# Reshaping a minibinder for a coil-containing phage protein

The target is a coil-containing protein from an unclassified member of the Caudoviricetes, the tailed bacteriophages. The sequence used here may be only one domain of it.

Target sequence: MEITTNYTKAQLKLLINNPVVAQVAQMILCKLVDEANKGSKKPCASFWRQGENWITEEKLMESLELLLNVELIDSFSAGTLTVIVNVNLGE

The binder is an 88-residue minibinder that meets the target mainly through two of its helices.

Starting binder sequence: NNDDRKLNEDEKADLIRELEEELRKSFVKKAKKKDPKFKFETSKKGQDFKMFFYNTAIHIAYSSDKSKKEVRKLVKKELKKFSKKELN

The two are predicted to dock like this:
């Protein structure tokens, strides 16, 4: 399965000015590629709700809102233990 | 002759998109010389190129008071190393 990304100008401007947001976007892409390699037809990215070793819950949620605003991700939802991020691949 | 000036946000984004197209075409040309069956859009090497390119280009442009000339130079340097490693 292939995963390709072509960032819009608005998306690139966000990423080049916000390194934490850029790191979240990169992690989303890596997680999507991993899920696709496992055979998922509708891969999604998941994060621990409490955050990860490299990002707090607060910064993660803030970053996801910014990514949503520039349409780099389609949606995200926070459950009790995980945050699920949905991305429309293949554009 | 003032192409050494700092880039604004729009210029950084435009440059990254230009570089992706330019370097992707160069990578594909070299890859097809070694493997005529190479397909960028469906190959792992193509996916690895895209991931490496954007991570590299965004990082270089983020911290940058760098000019267009400097950003092009640094990104091309890193992608040349990548291409040598991937297509040796």
């Amino acid at each position: 399965m292939e995963i390709t990304t072509n960032y819009t100008k608005a998306q690139l401007k966000l990423l080049i000015n916000n390194p934490v947001v850029a790191q979240v976007a990169q992690m989303i892409l890596c997680k999507l590629v991993d899920e696709a390699n496992k055979g998922s037809k509708k891969p999604c990215a998941s994060f621990w709700r409490q955050g990860e070793n490299w990002i707090t819950e607060e910064k993660l949620m803030e970053s996801l809102e910014l990514l949503l605003n520039v349409e780099l991700i389609d949606s995200f939802s926070a459950g009790t233990l995980t945050v699920i991020v949905n991305v429309n691949l293949g554009e | 002759n003032n192409d050494d000036r700092k880039l604004n946000e729009d210029e950084k984004a435009d440059l990254i998109r230009e570089l992706e197209e330019e370097l992707r075409k160069s990578f594909v040309k070299k890859a097809k010389k070694k493997d005529p069956k190479f397909k960028f859009e469906t190959s792992k090497k193509g996916q690895d190129f895209k991931m490496f390119f954007y991570n590299t280009a965004i990082h270089i442009a983020y911290s940058s008071d760098k000019s267009k000339k400097e950003v092009r130079k640094l990104v091309k340097k890193e992608l040349k190393k990548f291409s040598k490693k991937e297509l040796n």

The site combines the target's N-terminal loop, M1 to T8, with helical residues between K9 and V33. It has a greasy strip (L12, L15, I16, P19, L29, V33), two exposed lysines (K9 and K13) and polar spots such as N6 and N17. In the starting design, the binder's helix 1 faces the lysines and L12, while its helix 2 runs from the loop down to P19.

Each trial changed the best design so far, and its mutations were kept only if the result was predicted to be better. The structures and the verdicts alike are computer predictions, not laboratory measurements.

**Trial 1.** It was Q47E and I58S, both on helix 2, that were evaluated, and the resulting binder was predicted to be far looser than the best design so far. The mutations were dropped. Q47 had only grazed the target's I3, but I58 sat against L12, L15 and I16. Serine is small and polar, so it probably could not fill that greasy contact. The new complex was not predicted reliably enough to read its contacts.

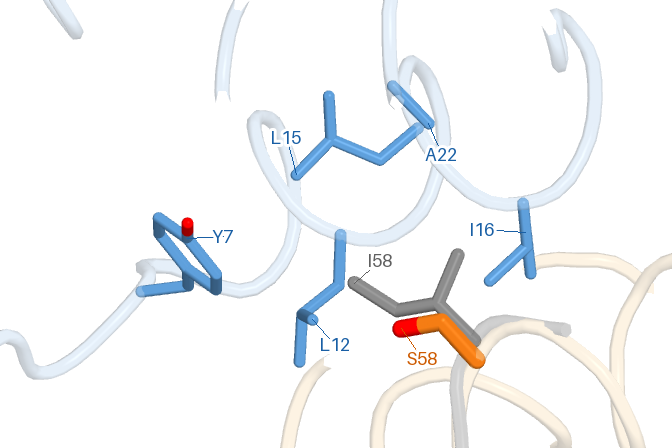
Close-up of I58S laid onto the earlier design's pose, with the old side chain in gray, the new one in orange and target residues Y7, L12, L15, I16 and A22 in blue. The close-ups each come from a single predicted structure, whose polar contacts are dashed; the discussion ignores those that don't recur across predictions.

**Trial 2.** Quick pass on Y54F and N55L, neighbors on helix 2: predicted to hurt binding badly, so neither was kept. Y54 had rested on the target's Y7 and L12, while N55 came only loosely near Q26. Phenylalanine keeps the ring but loses the hydroxyl, and leucine swaps a polar group for a greasy one; either loss of polarity may have mattered. With no dependable pose, the two cannot be told apart.

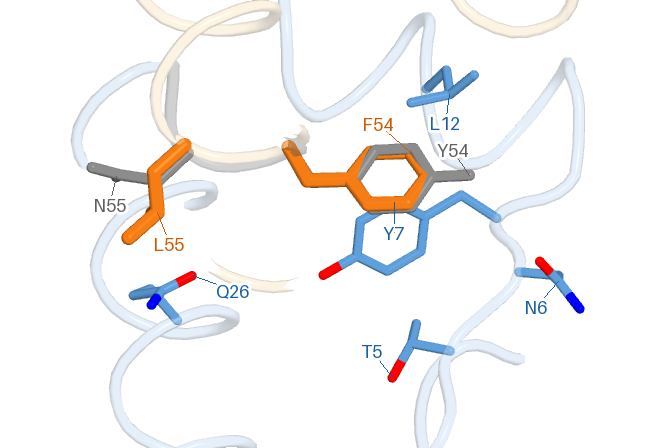
Close-up of Y54F and N55L laid onto the earlier design's pose, near target residues T5, N6, Y7, L12 and Q26.

**Trial 3.** Against the best design so far, Q47F and M51S on helix 2 were predicted to lose on binding by a wide margin, and the design stayed as it was. M51 had covered the target's L29 and C30, a job for which serine is probably too short and too polar. Q47 had made only light contact with I3, so the effect of a phenylalanine there is harder to judge. Again, the predicted pose was too uncertain to show new contacts.

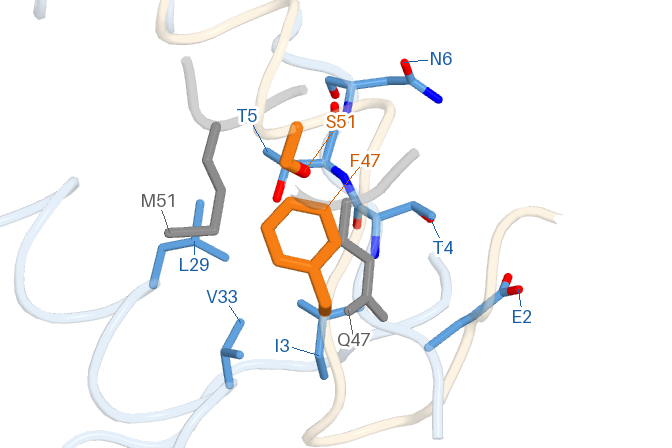
Close-up of Q47F and M51S laid onto the earlier design's pose, near target residues E2, I3, T4, T5, N6, L29 and V33.

**Trial 4.** It was E9T on helix 1 that was evaluated, and the resulting binder was predicted to be tighter than the best design so far. The mutation was carried forward. E9 had touched the target's K13 and N17 and hydrogen-bonded to N17. T9 kept the hydrogen bond and the K13 contact with a smaller, uncharged side chain. Nothing in those contacts clearly explains the gain, though elsewhere the binder's I16 now met the target's I16.

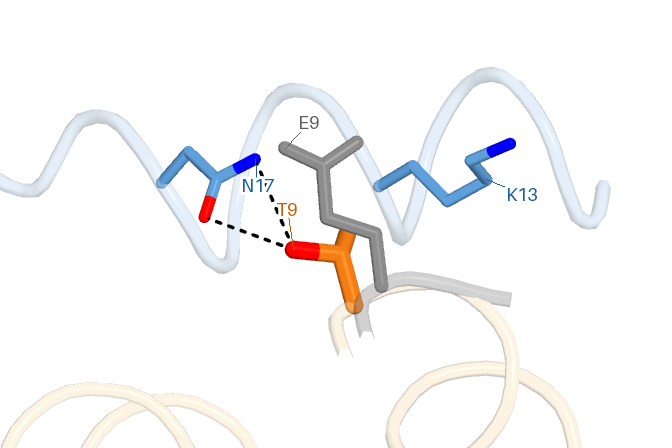
Close-up of E9T beside target residues K13 and N17.

**Trial 5.** Quick pass on R17Q (helix 1) and Y62H (helix 2): predicted to help binding, and both were kept. R17 had leaned on the target's L12, and Q17 did the same without the positive charge, which may suit a surface that already carries K9 and K13. Y62 had covered I16, N17 and P19; H62 held on to P19 and hydrogen-bonded to the backbone of I16. The trial does not show which mutation mattered.

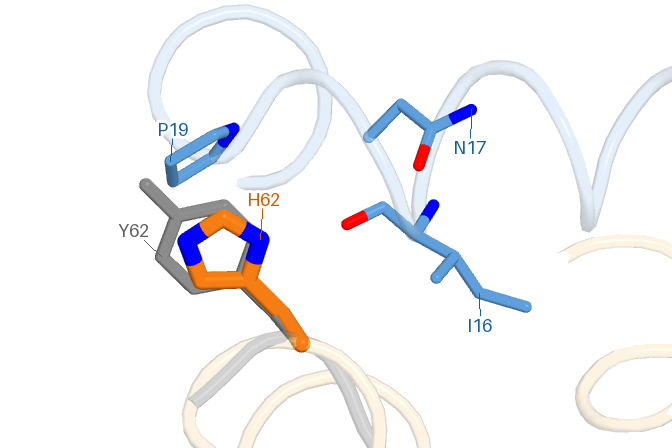
Close-up of Y62H beside target residues I16, N17 and P19.

**Trial 6.** Against the best design so far, K50R and H62Q, both on helix 2, were predicted to win on binding, and both were carried forward. K50 had been touching the target's T4, whereas R50 reached N6. Q62 moved the hydrogen bond to the backbone of L15 and touched both I16 and P19. Glutamine may suit this spot because it can hydrogen-bond while its carbon chain lies against greasy neighbors. The credit remains shared.

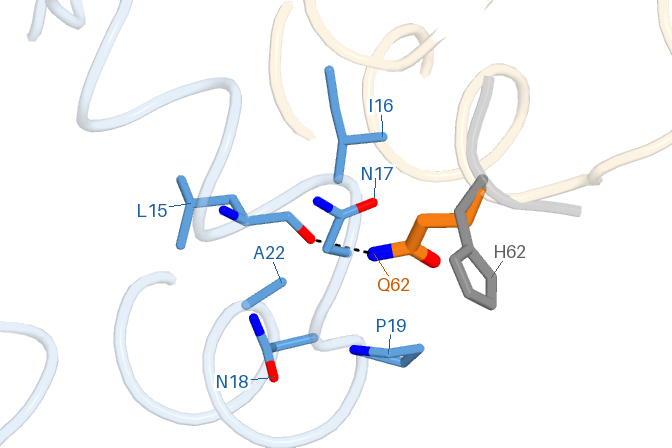
Close-up of H62Q beside target residues L15, I16, N17, N18, P19 and A22.

**Trial 7.** It was E20M, near the end of helix 1, that was evaluated, and the resulting binder was predicted to be about as tight as the best design so far. It was not kept. E20 had only skimmed the target's N6, and M20 did no more. R50 picked up a salt bridge with E2, while Q47 lost its contact with I3. A side chain at the rim, with so little to touch, probably has little influence either way.

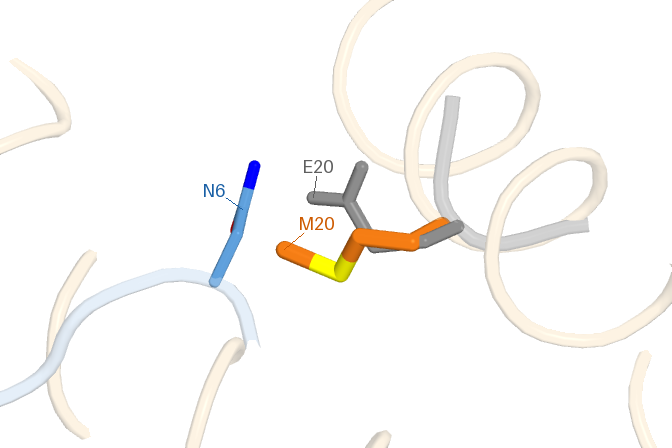
Close-up of E20M near target residue N6.

**Trial 8.** Quick pass on A13V, in the middle of helix 1: predicted to hurt binding, so alanine stayed. A13 had nestled against the target's K9 and L12. V13 held both and added K13, yet D10 lost its salt bridge with K9 and T9 its contact with N17. The larger side chain may have crowded a tight spot, costing more at its neighbors than it gained.

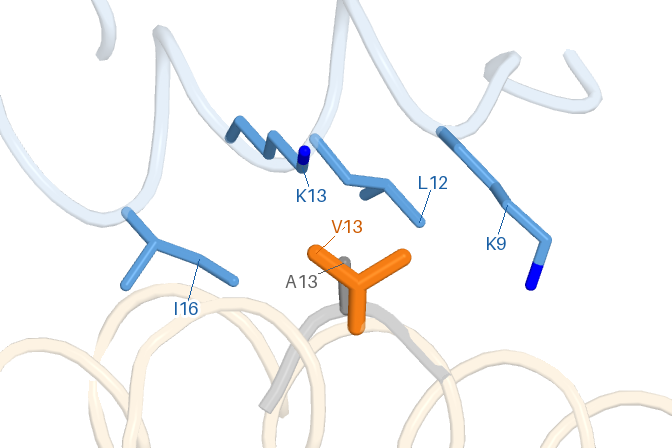
Close-up of A13V beside target residues K9, L12, K13 and I16.

**Trial 9.** Against the best design so far, A13V together with R50K was predicted to lose on binding, and neither was kept. V13 again added K13 and again came with the loss of the D10 salt bridge to K9. K50 touched T5 and hydrogen-bonded to N6, where R50 had rested against N6. A13V had already been unfavorable alone, so this pair does not settle what lysine does at position 50.

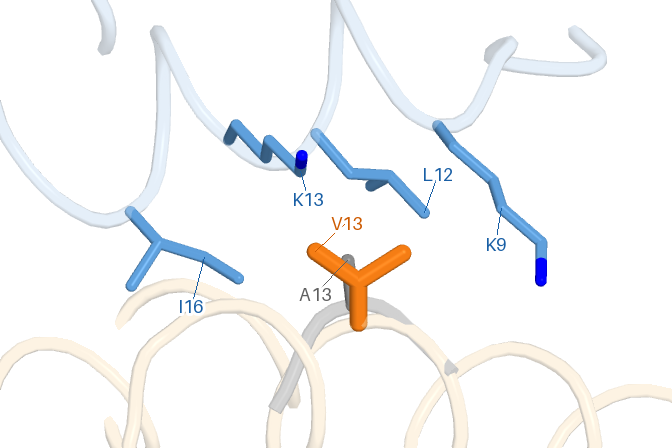
Close-up of A13V, from the trial that paired it with R50K, beside target residues K9, L12, K13 and I16.

**Trial 10.** It was I16V (helix 1) and Q62F (helix 2) that were evaluated, and the resulting binder was predicted to be far looser than the best design so far. Both were dropped. The binder's I16 had touched the target's L12 and I16, but the shorter V16 reached only L12. F62 kept I16 but lost P19 and the hydrogen bond to the backbone of L15, which its side chain cannot make. Either change could have contributed.

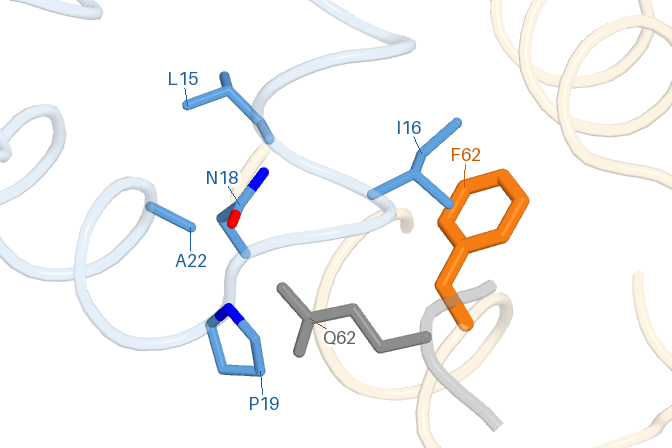
Close-up of Q62F beside target residues L15, I16, N18, P19 and A22.

**Trial 11.** Quick pass on A13I and D14Y, adjacent on helix 1: predicted to hurt binding, and neither was kept. I13 touched the target's K9, L12 and K13. D14 had formed a salt bridge with K9, but Y14 found no steady partner, and D10 lost its salt bridges with both lysines. Losing negative charge opposite two lysines is a likely cost, though the bulk at position 13 may share the blame.

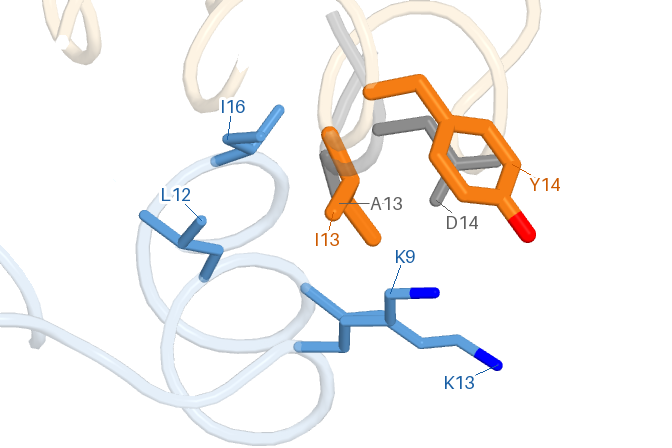
Close-up of A13I and D14Y beside target residues K9, L12, K13 and I16.

**Trial 12.** Against the best design so far, Y54H and Q62M, both on helix 2, were predicted to lose on binding by a wide margin, so the design was unchanged. Y54 had touched the target's N6, Y7 and L12 and hydrogen-bonded to N6; H54 kept only Y7. M62 still covered I16 and P19 but gave up the hydrogen bond to the backbone of L15. The smaller, more polar ring at 54 probably covers less greasy surface.

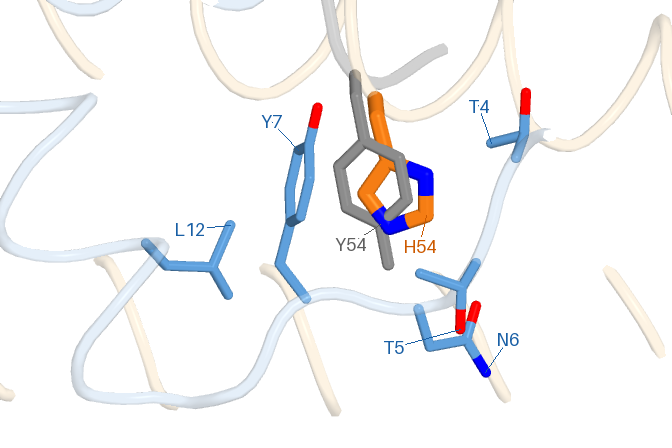
Close-up of Y54H beside target residues T4, T5, N6, Y7 and L12.

**Trial 13.** It was I58F and Q62G on helix 2 that were evaluated, and the resulting binder was predicted to be looser than the best design so far. Neither was kept. F58 held the target's Y7, L12 and L15 and added I16 and A22. G62, having no side chain to offer, lost the hydrogen bond to L15's backbone and nearly all contact with I16 and P19. That loss may have outweighed the added contact at 58.

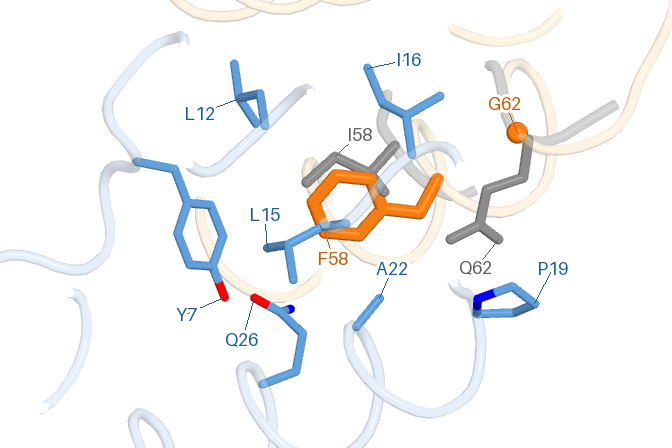
Close-up of I58F and Q62G beside target residues Y7, L12, L15, I16, P19, A22 and Q26.

**Trial 14.** Quick pass on R50K alone: predicted to hurt binding, so arginine stayed. R50 had rested against the target's N6. K50 hydrogen-bonded to N6 and touched I3, and D10 gained a contact with K9. On paper that looks no poorer, so the contacts do not explain the drop. Still, with the positive charge unchanged, the predictions preferred arginine's larger head group here.

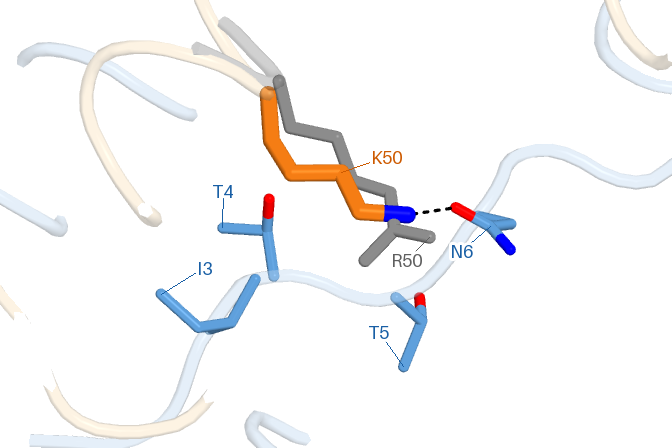
Close-up of R50K beside target residues I3, T4, T5 and N6.

**Trial 15.** Against the best design so far, R50L and Q62F on helix 2 were predicted to lose on binding by a wide margin, and neither was kept. L50 hardly met the target's T4 and T5 and no longer touched N6, a polar neighbor that leucine is poorly suited to. F62 covered I16, N17 and P19 but lost the hydrogen bond to L15's backbone. Y54 also lost its hydrogen bond to N6.

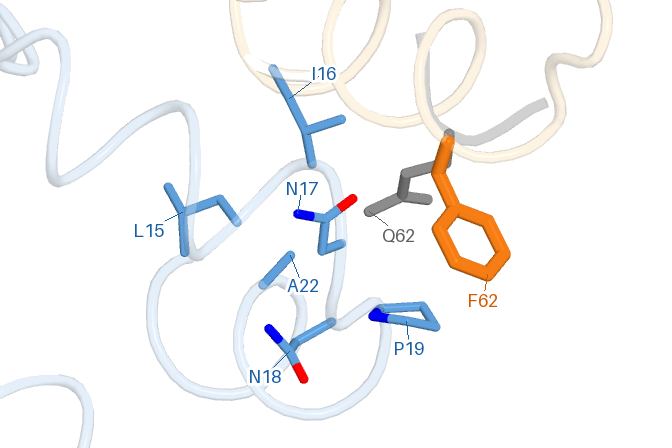
Close-up of Q62F, from the trial that paired it with R50L, beside target residues L15, I16, N17, N18, P19 and A22.

**Trial 16.** It was D10S (helix 1) and I58T (helix 2) that were evaluated, and the resulting binder was predicted to be far looser than the best design so far. Both were dropped. D10 had formed salt bridges with the target's K9 and K13; S10 managed only a hydrogen bond to K9. I58 had covered Y7, L12 and L15, while T58 just grazed the two leucines. Lost charge and lost greasy surface are both plausible causes.

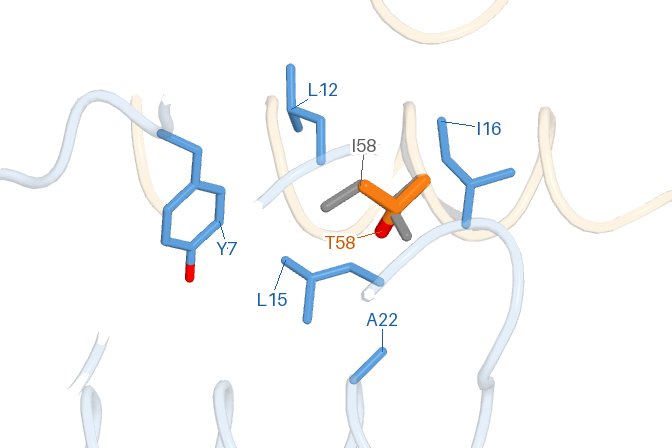
Close-up of I58T beside target residues Y7, L12, L15, I16 and A22.

The overall best is therefore the design that came out of trial 6, carrying E9T, R17Q, K50R and Y62Q relative to the start. It was predicted to be a far better binder than the starting design.

Final binder sequence: NNDDRKLNTDEKADLIQELEEELRKSFVKKAKKKDPKFKFETSKKGQDFRMFFYNTAIHIAQSSDKSKKEVRKLVKKELKKFSKKELN

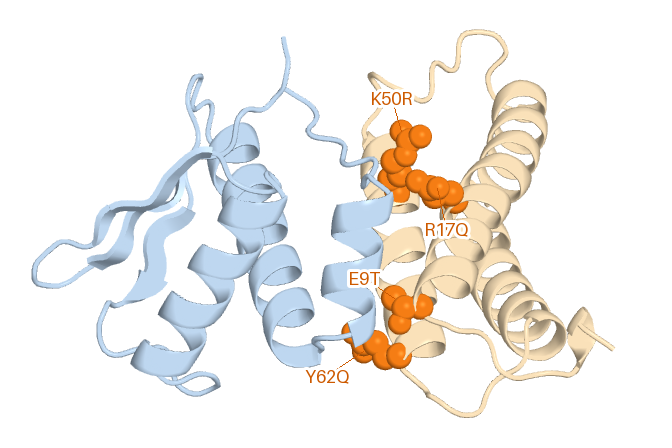
The whole final complex, with the target in pale blue, the binder in pale orange and the side chains that differ from the start as orange spheres.

## What this target wants from a binder

On helix 1, the predictions favor negative charge facing the target's K9 and K13, supplied by D10 and D14. Replacing either went badly, though always alongside another mutation. Between them, position 13 should stay small: valine lost even on its own. Threonine beat glutamate at position 9 in a clean test, and isoleucine looks preferable to valine at 16, though that rests on one paired trial.

On helix 2, the greasy strip calls for I58 and M51. Small polar replacements at both sank in the predictions, always in pairs, and a larger phenylalanine at 58 did not rescue a design that had also lost Q62. Position 54 seems to want tyrosine, which offers both a ring for Y7 and L12 and a hydroxyl near N6; phenylalanine and histidine each failed in company. At 50, arginine is favored over lysine, a comparison made cleanly, and probably over leucine.

Position 62 appears to want a side chain that can both hydrogen-bond and lie against I16 and P19. Glutamine does this, while phenylalanine, methionine and glycine all appeared in losing pairs. The things to avoid are extra bulk at 13, lost acids opposite the lysines, and greasy contacts traded for small polar ones. Edge positions such as 20 seem to matter little.